Scientist: The target is a NIPSNAP family protein from Serratia ficaria: MSRVIEVLQYTLKPGSGAAFHDIMKNQSVPLHQKSGVNILRFGNSLHDPDSYYLVRSFLNSSEMESQLAQFYADACWREGPRGAIINMISESHRVVILGDSLT

The starting nanobody, numbered sequentially like the target, is: QVQLQESGGGLVQAGGSLRLSCAASGSTVSKSLMTWYRQAPGKQREWVATMAPSGFVAYASSVEGRFTLSRDNAKNTVYLQMNSLKPEDTAVYYCNLFGKRGNYWGQGTQVTVSS

In silico complex, binder last:
Amino acid sequence: MSRVIEVLQYTLKPGSGAAFHDIMKNQSVPLHQKSGVNILRFGNSLHDPDSYYLVRSFLNSSEMESQLAQFYADACWREGPRGAIINMISESHRVVILGDSLT
Amino acid sequence: QVQLQESGGGLVQAGGSLRLSCAASGSTVSKSLMTWYRQAPGKQREWVATMAPSGFVAYASSVEGRFTLSRDNAKNTVYLQMNSLKPEDTAVYYCNLFGKRGNYWGQGTQVTVSS
């Protein structure tokens, strides 16, 4: 059964990459885990610490839409790391692929 | 039990300054994501500024350059220094602590900026 993989690239404000990763690692990723949202990989790009990647996995596109809507509406996200995370992101790019595409 | 106590609010003329304080007990501010929010009557709660455990601070664009978020780890307290205040800064200001044990709010402190 092929899962759906969401690949995000964030261009961050210059110089914020280390702080962004700190918030992702210590606040955002634990919230994803509590919500049952599966993060496969996350981190600063090797070529530019202010270019950031986030790879999330979902059962299918319908579950992706539902789980993300629930996650971003949750008070723990909205009242926790959301403000800082949104402020540090200058651009966001998104692709959604089938998990089989990564073989 | 985690408790947050805000103070330092009040009435001030436009262009003036106030310093808000948020003293925490039951959790460590230097290990937490510390955030100030504000809420004007009839409006949604608005994010103002966040300090990460590393000490990095992010500000809303509406307050950047005018507000400064800092902390005193010995007193387990964060401060919001608000300069060049405008009438649109009028709101109840809330402190939020987001740590490993949960998400906690203070009671809020009123800031009123007269023109």

All structures and binding outcomes here are computed rather than measured.

The first variant changes the binder's CDR2, where Ser54 grazes target Asp22 and Phe56 rests against target Ser16, Ala19 and Met88. Say whether Ser54Pro with Phe56Met raises binding.

Colleague: It doesn't; it lowers predicted binding. No reliable complex emerges, so contacts cannot tell us which mutation is responsible.

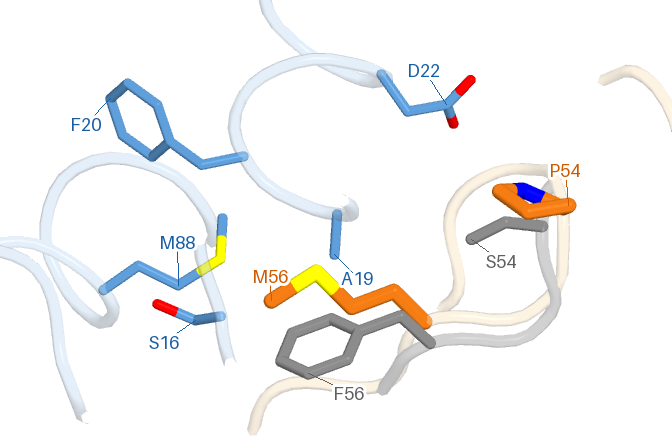
Ser54Pro and Phe56Met are overlaid on the starting pose near target Ala19, Asp22 and Met88, with old side chains gray, new ones orange and target residues blue. These views use one predicted model apiece and draw its polar contacts as dashes; the text follows the consensus of the predictions, so the two can differ.

Scientist: Binder Ala58 in CDR2 touches target Ala84, while Asn103 in CDR3 skims target Ala75, Cys76 and Glu79. Is Ala58Tyr with Asn103Ser harmful or helpful?

Colleague: Harmful, the prediction suggests. The binder's placement becomes uncertain, and this pair alone cannot separate the two effects.

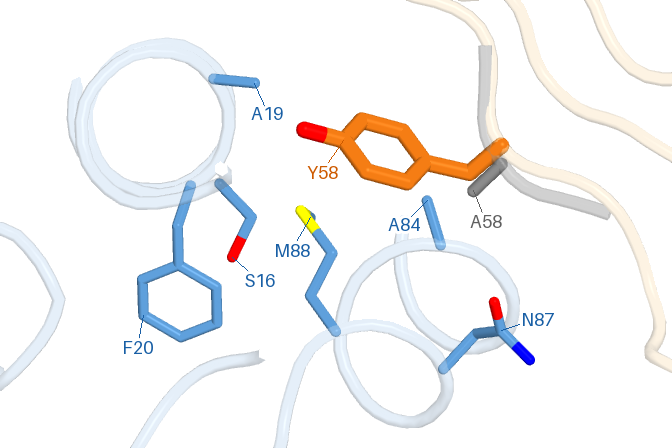
Ala58Tyr is shown near target Ala19, Ala84 and Met88.

Scientist: Phe56Trp enlarges the ring beside target Met88, and Asn103Arg puts a positive charge where the binder brushes target Glu79. Keep or toss, binding-wise?

Colleague: Toss; predicted binding worsens. Arginine could in principle pair with glutamate, but no dependable structure supports that here.

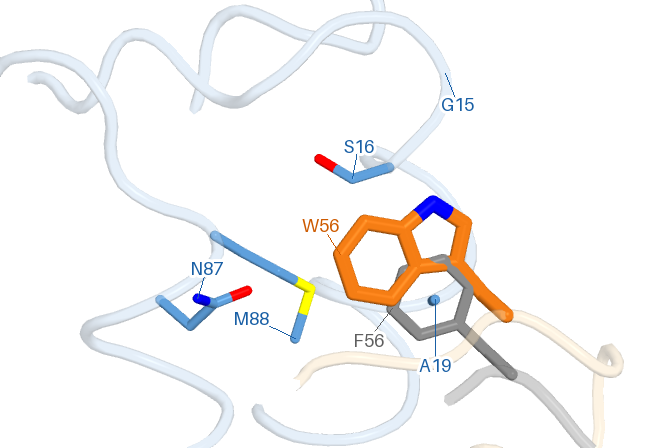
Phe56Trp is shown near target Ser16, Ala19 and Met88.

Scientist: Does Ala58Phe alone, replacing the methyl group against target Ala84, make this a weaker binder?

Colleague: Yes, weaker in the prediction. The docking is too uncertain to explain why.

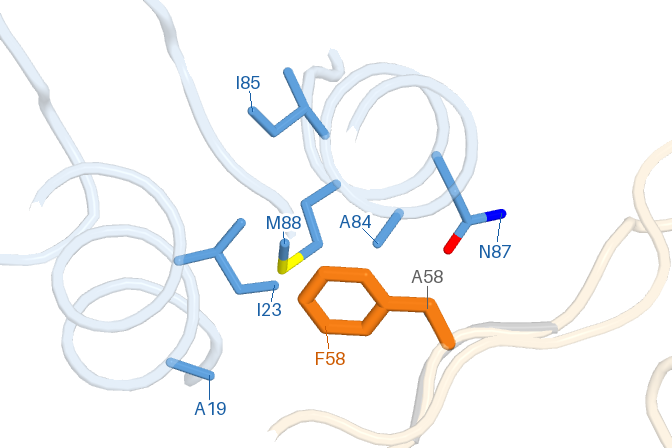
Ala58Phe is overlaid on the starting pose near target Ala19, Ala84 and Met88.

Scientist: Binder Thr50 in CDR2 also touches target Ala84. Would swapping the template, our best design so far, for the Thr50Tyr variant improve our hit?

Colleague: No, a predicted setback. Tyrosine is much bulkier, but without a trustworthy pose the cause stays open.

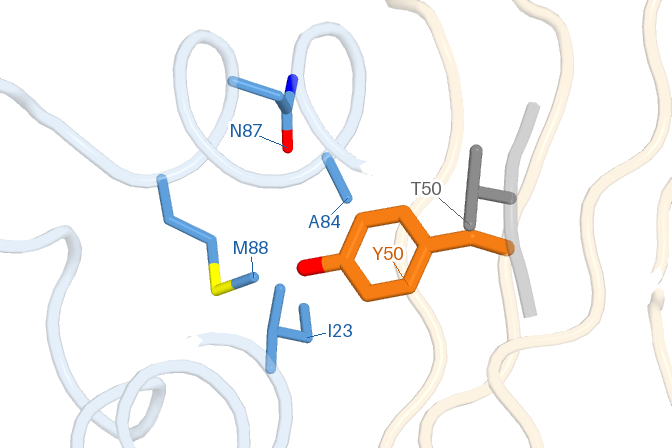
Thr50Tyr is shown near target Ile23, Ala84 and Met88.

Scientist: Phe56Met alone replaces the ring against target Ser16, Ala19 and Met88 with a flexible chain. Up, down or flat: how does binding respond?

Colleague: Down, as modelled, with no settled pose. Being hydrophobic is apparently not enough at this position.

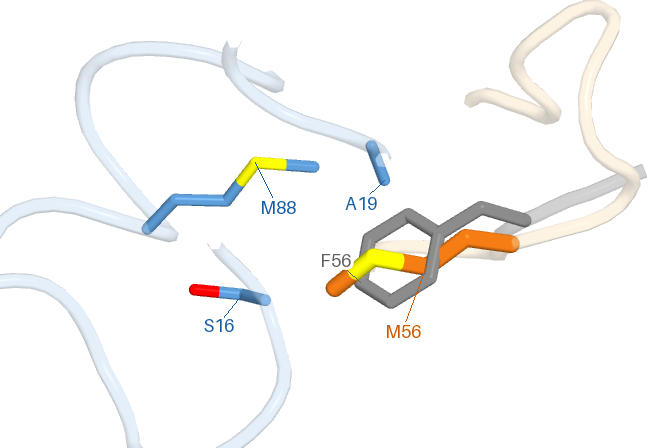
Phe56Met is shown near target Ser16, Ala19 and Met88.

Scientist: Binder Leu33 in CDR1 nestles against target Ile23, Gln27 and Pro81, and binder Phe56 against the patch around target Ala19. Say whether Leu33Trp with Phe56Trp raises binding.

Colleague: It doesn't; computed binding falls, and the binder cannot be placed reliably. Two large rings may be hard to accommodate, though neither is tested alone.

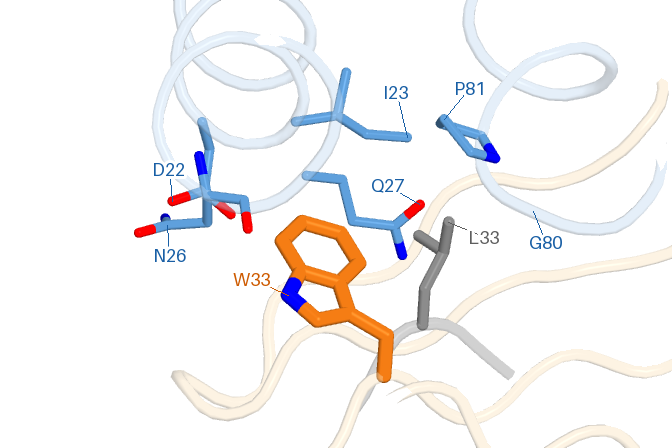
Leu33Trp is shown near target Ile23, Gln27 and Pro81.

Scientist: In the binder's CDR2, Pro53 lightly contacts target Asp22 and Gln27, while Ala58 meets target Ala84. Is Pro53Ser with Ala58Arg harmful or helpful?

Colleague: Harmful, by prediction, and no clear arrangement emerges. A looser loop or a long charged side chain near nonpolar residues could be responsible, but that is conjecture.

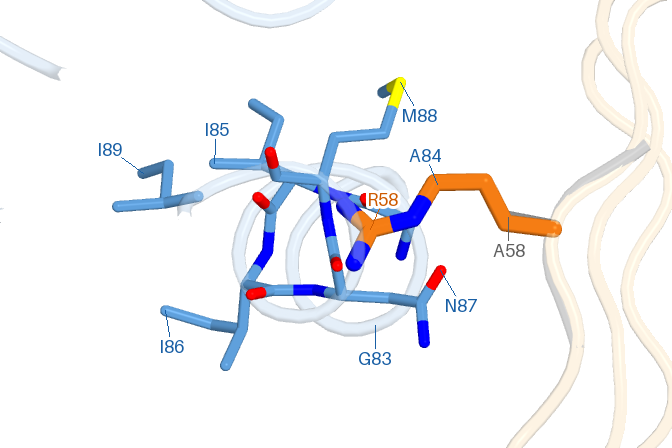
Ala58Arg is overlaid on the template's pose near target Ala84, Asn87 and Met88.

Scientist: Leu33Ala trims the side chain against target Ile23, Gln27 and Pro81, and Phe56Leu trims the one against target Ser16, Ala19 and Met88. Keep or toss?

Colleague: Toss; modelled binding worsens. Lost packing is plausible, though there is no firm pose to confirm it. The starting design remains the template.

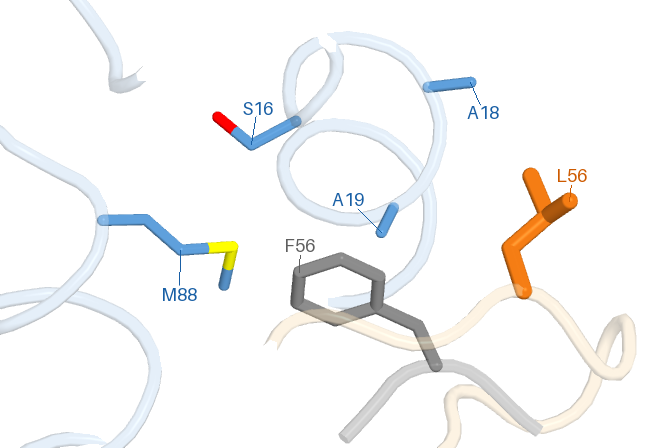
Phe56Leu is shown near target Ser16, Ala19 and Met88.

Scientist: Asn103Ser alone shortens the CDR3 residue that skims target Ala75, Cys76 and Glu79. Does it make this a weaker binder?

Colleague: No, a far stronger one in the prediction, and it becomes the template. Binder Ser103 only grazes target Glu79, so direct contacts don't explain the gain; perhaps serine fits more easily beside that helix. This also points to Ala58Tyr as the liability when the two were paired.

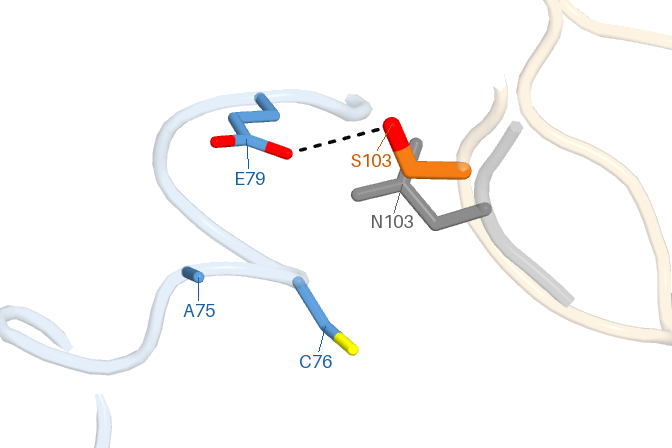
Asn103Ser is shown near target Ala75, Cys76 and Glu79.

Scientist: Binder Phe98 in CDR3 now lies against target Gln27, Leu31, Cys76, Gly80 and Pro81, and binder Ala58 against target Ala84. Would swapping the template for the variant with Ala58Phe and Phe98Leu improve our hit?

Colleague: No, a large predicted setback. With no credible complex, neither mutation can be singled out.

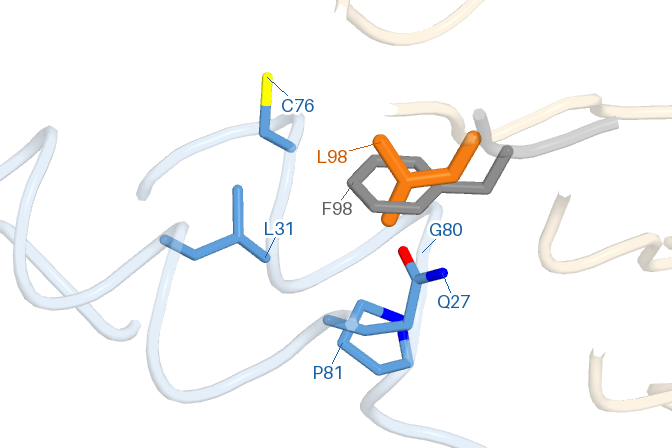
Phe98Leu is shown near target Gln27, Leu31 and Cys76.

Scientist: Answer with up, down or flat: how does Ala58Phe alone, at the contact with target Ala84, affect this template's binding?

Colleague: Flat, as computed, so the template stays. The ring reaches target Ala19, Ala84 and Met88, but binder Ala52, Phe56 and Phe98 lose contact with target Ile23, Met88 and Gln27, respectively. Gains and losses may cancel. The same mutation hurts the starting design, so its effect depends on the surrounding sequence.

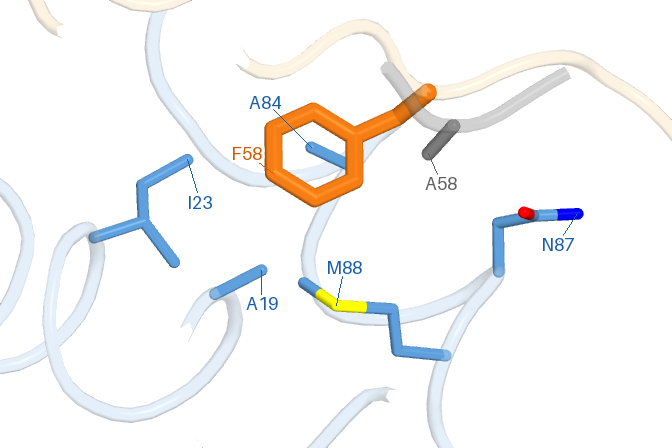
Ala58Phe is shown near target Ala19, Ala84 and Met88.

Scientist: Binder Phe56 still covers target Ser16, Ala19 and Met88, and binder Ser103 brushes target Glu79. Say whether Phe56Asp with Ser103Tyr raises binding.

Colleague: It doesn't; predicted binding drops sharply, leaving the pose unresolved. The new aspartate might repel target Asp22, or the tyrosine might fit poorly.

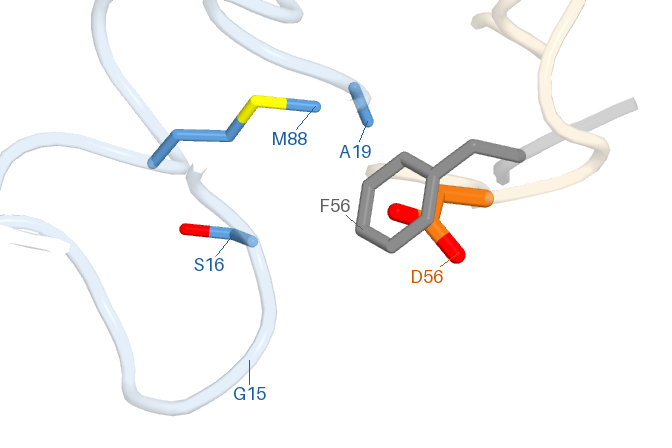
Phe56Asp is shown near target Ser16, Ala19 and Met88.

Scientist: Binder Ala52 in CDR2 touches target Ile23, and binder Phe98 spans the patch including target Leu31 and Cys76. Is Ala52Tyr with Phe98Leu harmful or helpful?

Colleague: Very harmful, the prediction suggests. Tyrosine may crowd a spot suited to alanine, but it isn't tested alone and the geometry is unreliable.

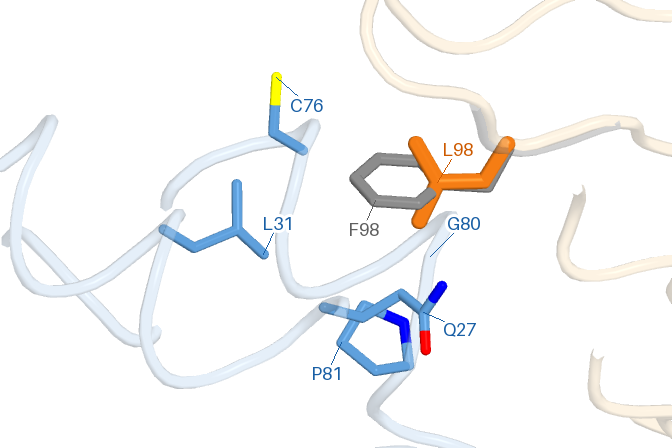
Phe98Leu is overlaid on the template's pose near target Gln27, Leu31 and Cys76.

Scientist: Phe56Ala removes the ring against target Ser16, Ala19 and Met88, while Ala58Phe adds one beside target Ala84. Keep or toss, binding-wise?

Colleague: Toss; expected binding worsens. Binder Phe58 contacts target Ala19, Ala84 and Met88, but binder Ala56 hardly reaches target Ala19. Since Ala58Phe alone is neutral on this template, the lost packing at position 56 is the likely cost.

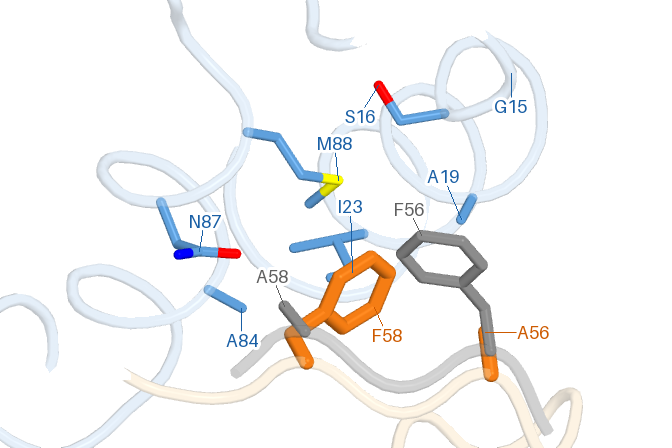
Phe56Ala and Ala58Phe are shown near target Ser16, Ala19, Ala84 and Met88.

Scientist: Phe56Asn replaces that same ring with an amide, and Phe98Leu shrinks the side chain against target Gln27, Leu31, Cys76, Gly80 and Pro81. Does the pair make this a weaker binder?

Colleague: No, a far stronger one by prediction, and both mutations enter the template. Binder Asn56 still touches target Ala19, and both it and binder Ser54 now hydrogen-bond to target Asp22. Binder Leu98 retains only target Cys76 and Gly80. Binder Arg45 loses a salt bridge to target Glu79, and binder Ala52 leaves target Ile23.

Two neutral donors suit a carboxylate and may outweigh those losses. Neither mutation is isolated, however, so the credit belongs to the pair.

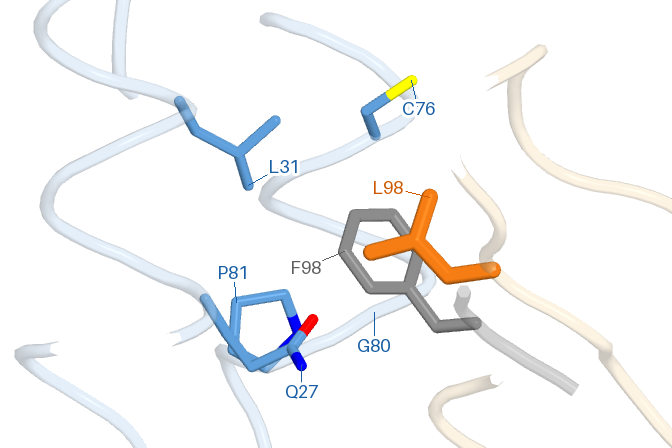
Phe98Leu is shown near target Leu31, Cys76 and Gly80.

Scientist: In this template, binder Ser54 hydrogen-bonds to target Asp22, and binder Ser103 both leans on and hydrogen-bonds to target Glu79. Would switching to the variant with Ser54Asn and Ser103His improve our hit?

Colleague: No, a major predicted setback, without a convincing pose. The larger side chains may disrupt either hydrogen bond, even though both are polar.

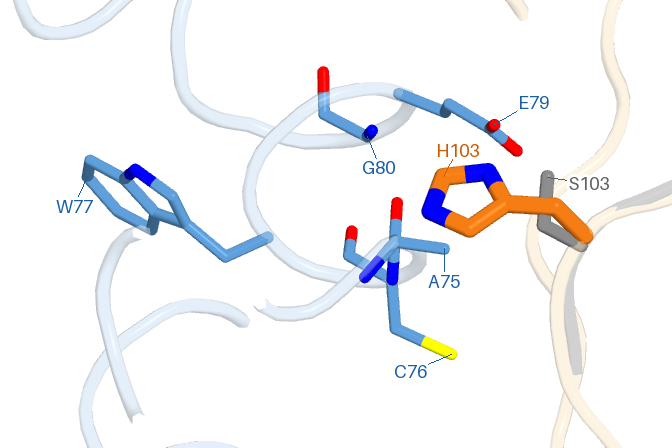
Ser103His is overlaid on the template's pose near target Ala75, Cys76 and Glu79.

Scientist: Ser103Asn restores the original residue where serine bonds to target Glu79. Is binding up, down or flat?

Colleague: Far down, as modelled. Binder Asn103 bonds to the backbone of target Glu79, and the pose shifts. Binder Leu33 trades target Gly80 and Pro81 for Ile23, and binder Tyr37 loses its bond to the backbone of target Arg78. New contacts from binder Trp47 to target Met88 and binder Ala52 to target Asp22 evidently don't compensate. Position 103 seems to influence how the whole binder sits.

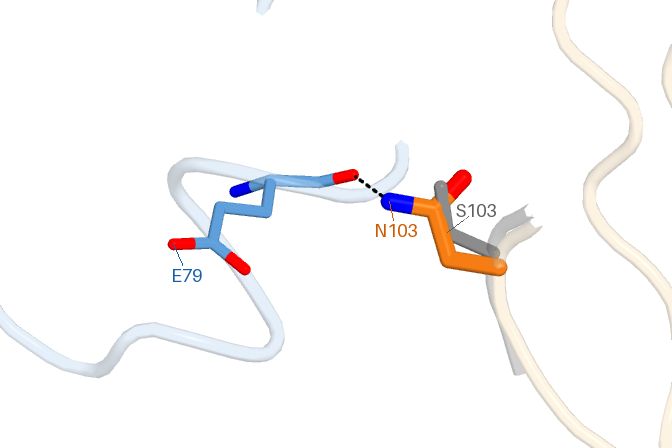
Ser103Asn is shown beside target Glu79, with the old binder overlaid on the new pose.

Scientist: Binder Thr50 touches target Ala84, and binder Ser103 holds target Glu79. Say whether Thr50Tyr with Ser103Leu raises binding.

Colleague: It doesn't; predicted binding is about flat, and the template stays. Binder Tyr50 reaches target Ile23, Ala84 and Met88, while binder Leu103 lies against target Ala75, Cys76 and Glu79. That glutamate loses its serine partner but gains a salt bridge from binder Arg45 and a backbone hydrogen bond from binder Asn96.

Meanwhile, binder Tyr37, Ala58 and Leu98 lose contact with target Arg78, Ala84 and Gly80, respectively. It looks like an even trade.

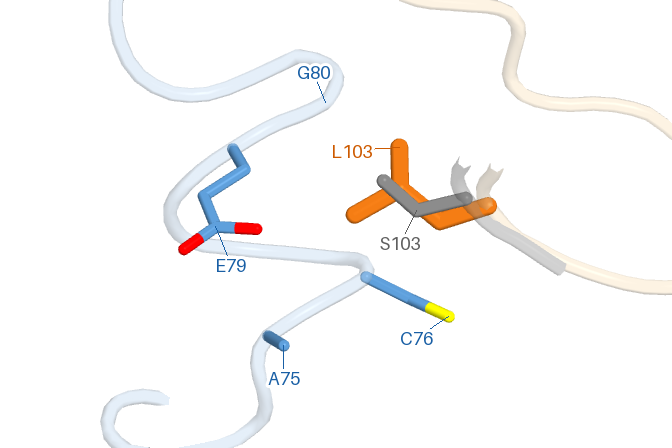
Ser103Leu is shown near target Ala75, Cys76 and Glu79.

Scientist: Which design is best overall?

Colleague: The one carrying Phe56Asn, Phe98Leu and Asn103Ser. It has a confidently modelled interface and is predicted to bind far better than the start: QVQLQESGGGLVQAGGSLRLSCAASGSTVSKSLMTWYRQAPGKQREWVATMAPSGNVAYASSVEGRFTLSRDNAKNTVYLQMNSLKPEDTAVYYCNLLGKRGSYWGQGTQVTVSS

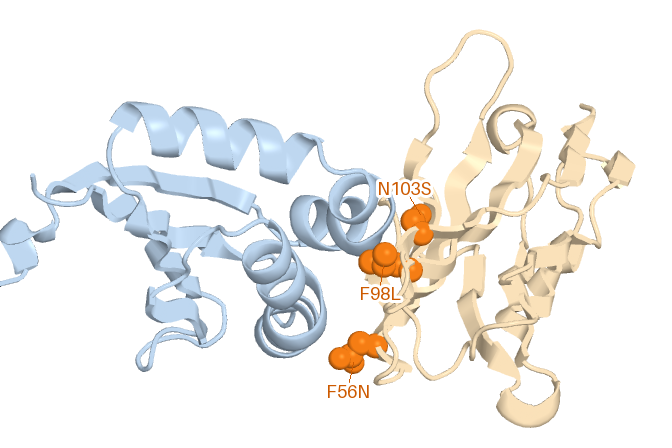
The final complex shows the target in pale blue and the binder in pale orange, with Phe56Asn, Phe98Leu and Asn103Ser as orange spheres.

Scientist: What does this target want from a binder?

Colleague: The predictions favor neutral hydrogen-bond donors at two acidic sites. Binder Ser54 and Asn56 serve target Asp22. Binder Ser103 and framework Trp105 serve target Glu79, while framework Tyr37 bonds to the backbone of target Arg78 and Glu79.

Around these, they favor moderate nonpolar packing: binder Leu33 against target Gln27, Gly80 and Pro81, and binder Leu98 against target Cys76 and Gly80. Small side chains at binder positions 50 and 58 suffice for target Ala84. Binder Trp47 covers target Gly83, Ala84 and Asn87, and the backbone of binder Tyr59 bonds to that asparagine. Positions 37, 47, 59 and 105 are never varied, so their roles rest on modelled contacts alone.

The predictions disfavor asparagine at binder position 103, methionine at 56 and probably alanine there too. Added aromatic bulk at 50 or 58 is neutral at best. More contacts need not mean better predicted binding, and each mutation needs judging in context: both Asn103Ser and Phe98Leu appear in losing pairs as well as in the best design.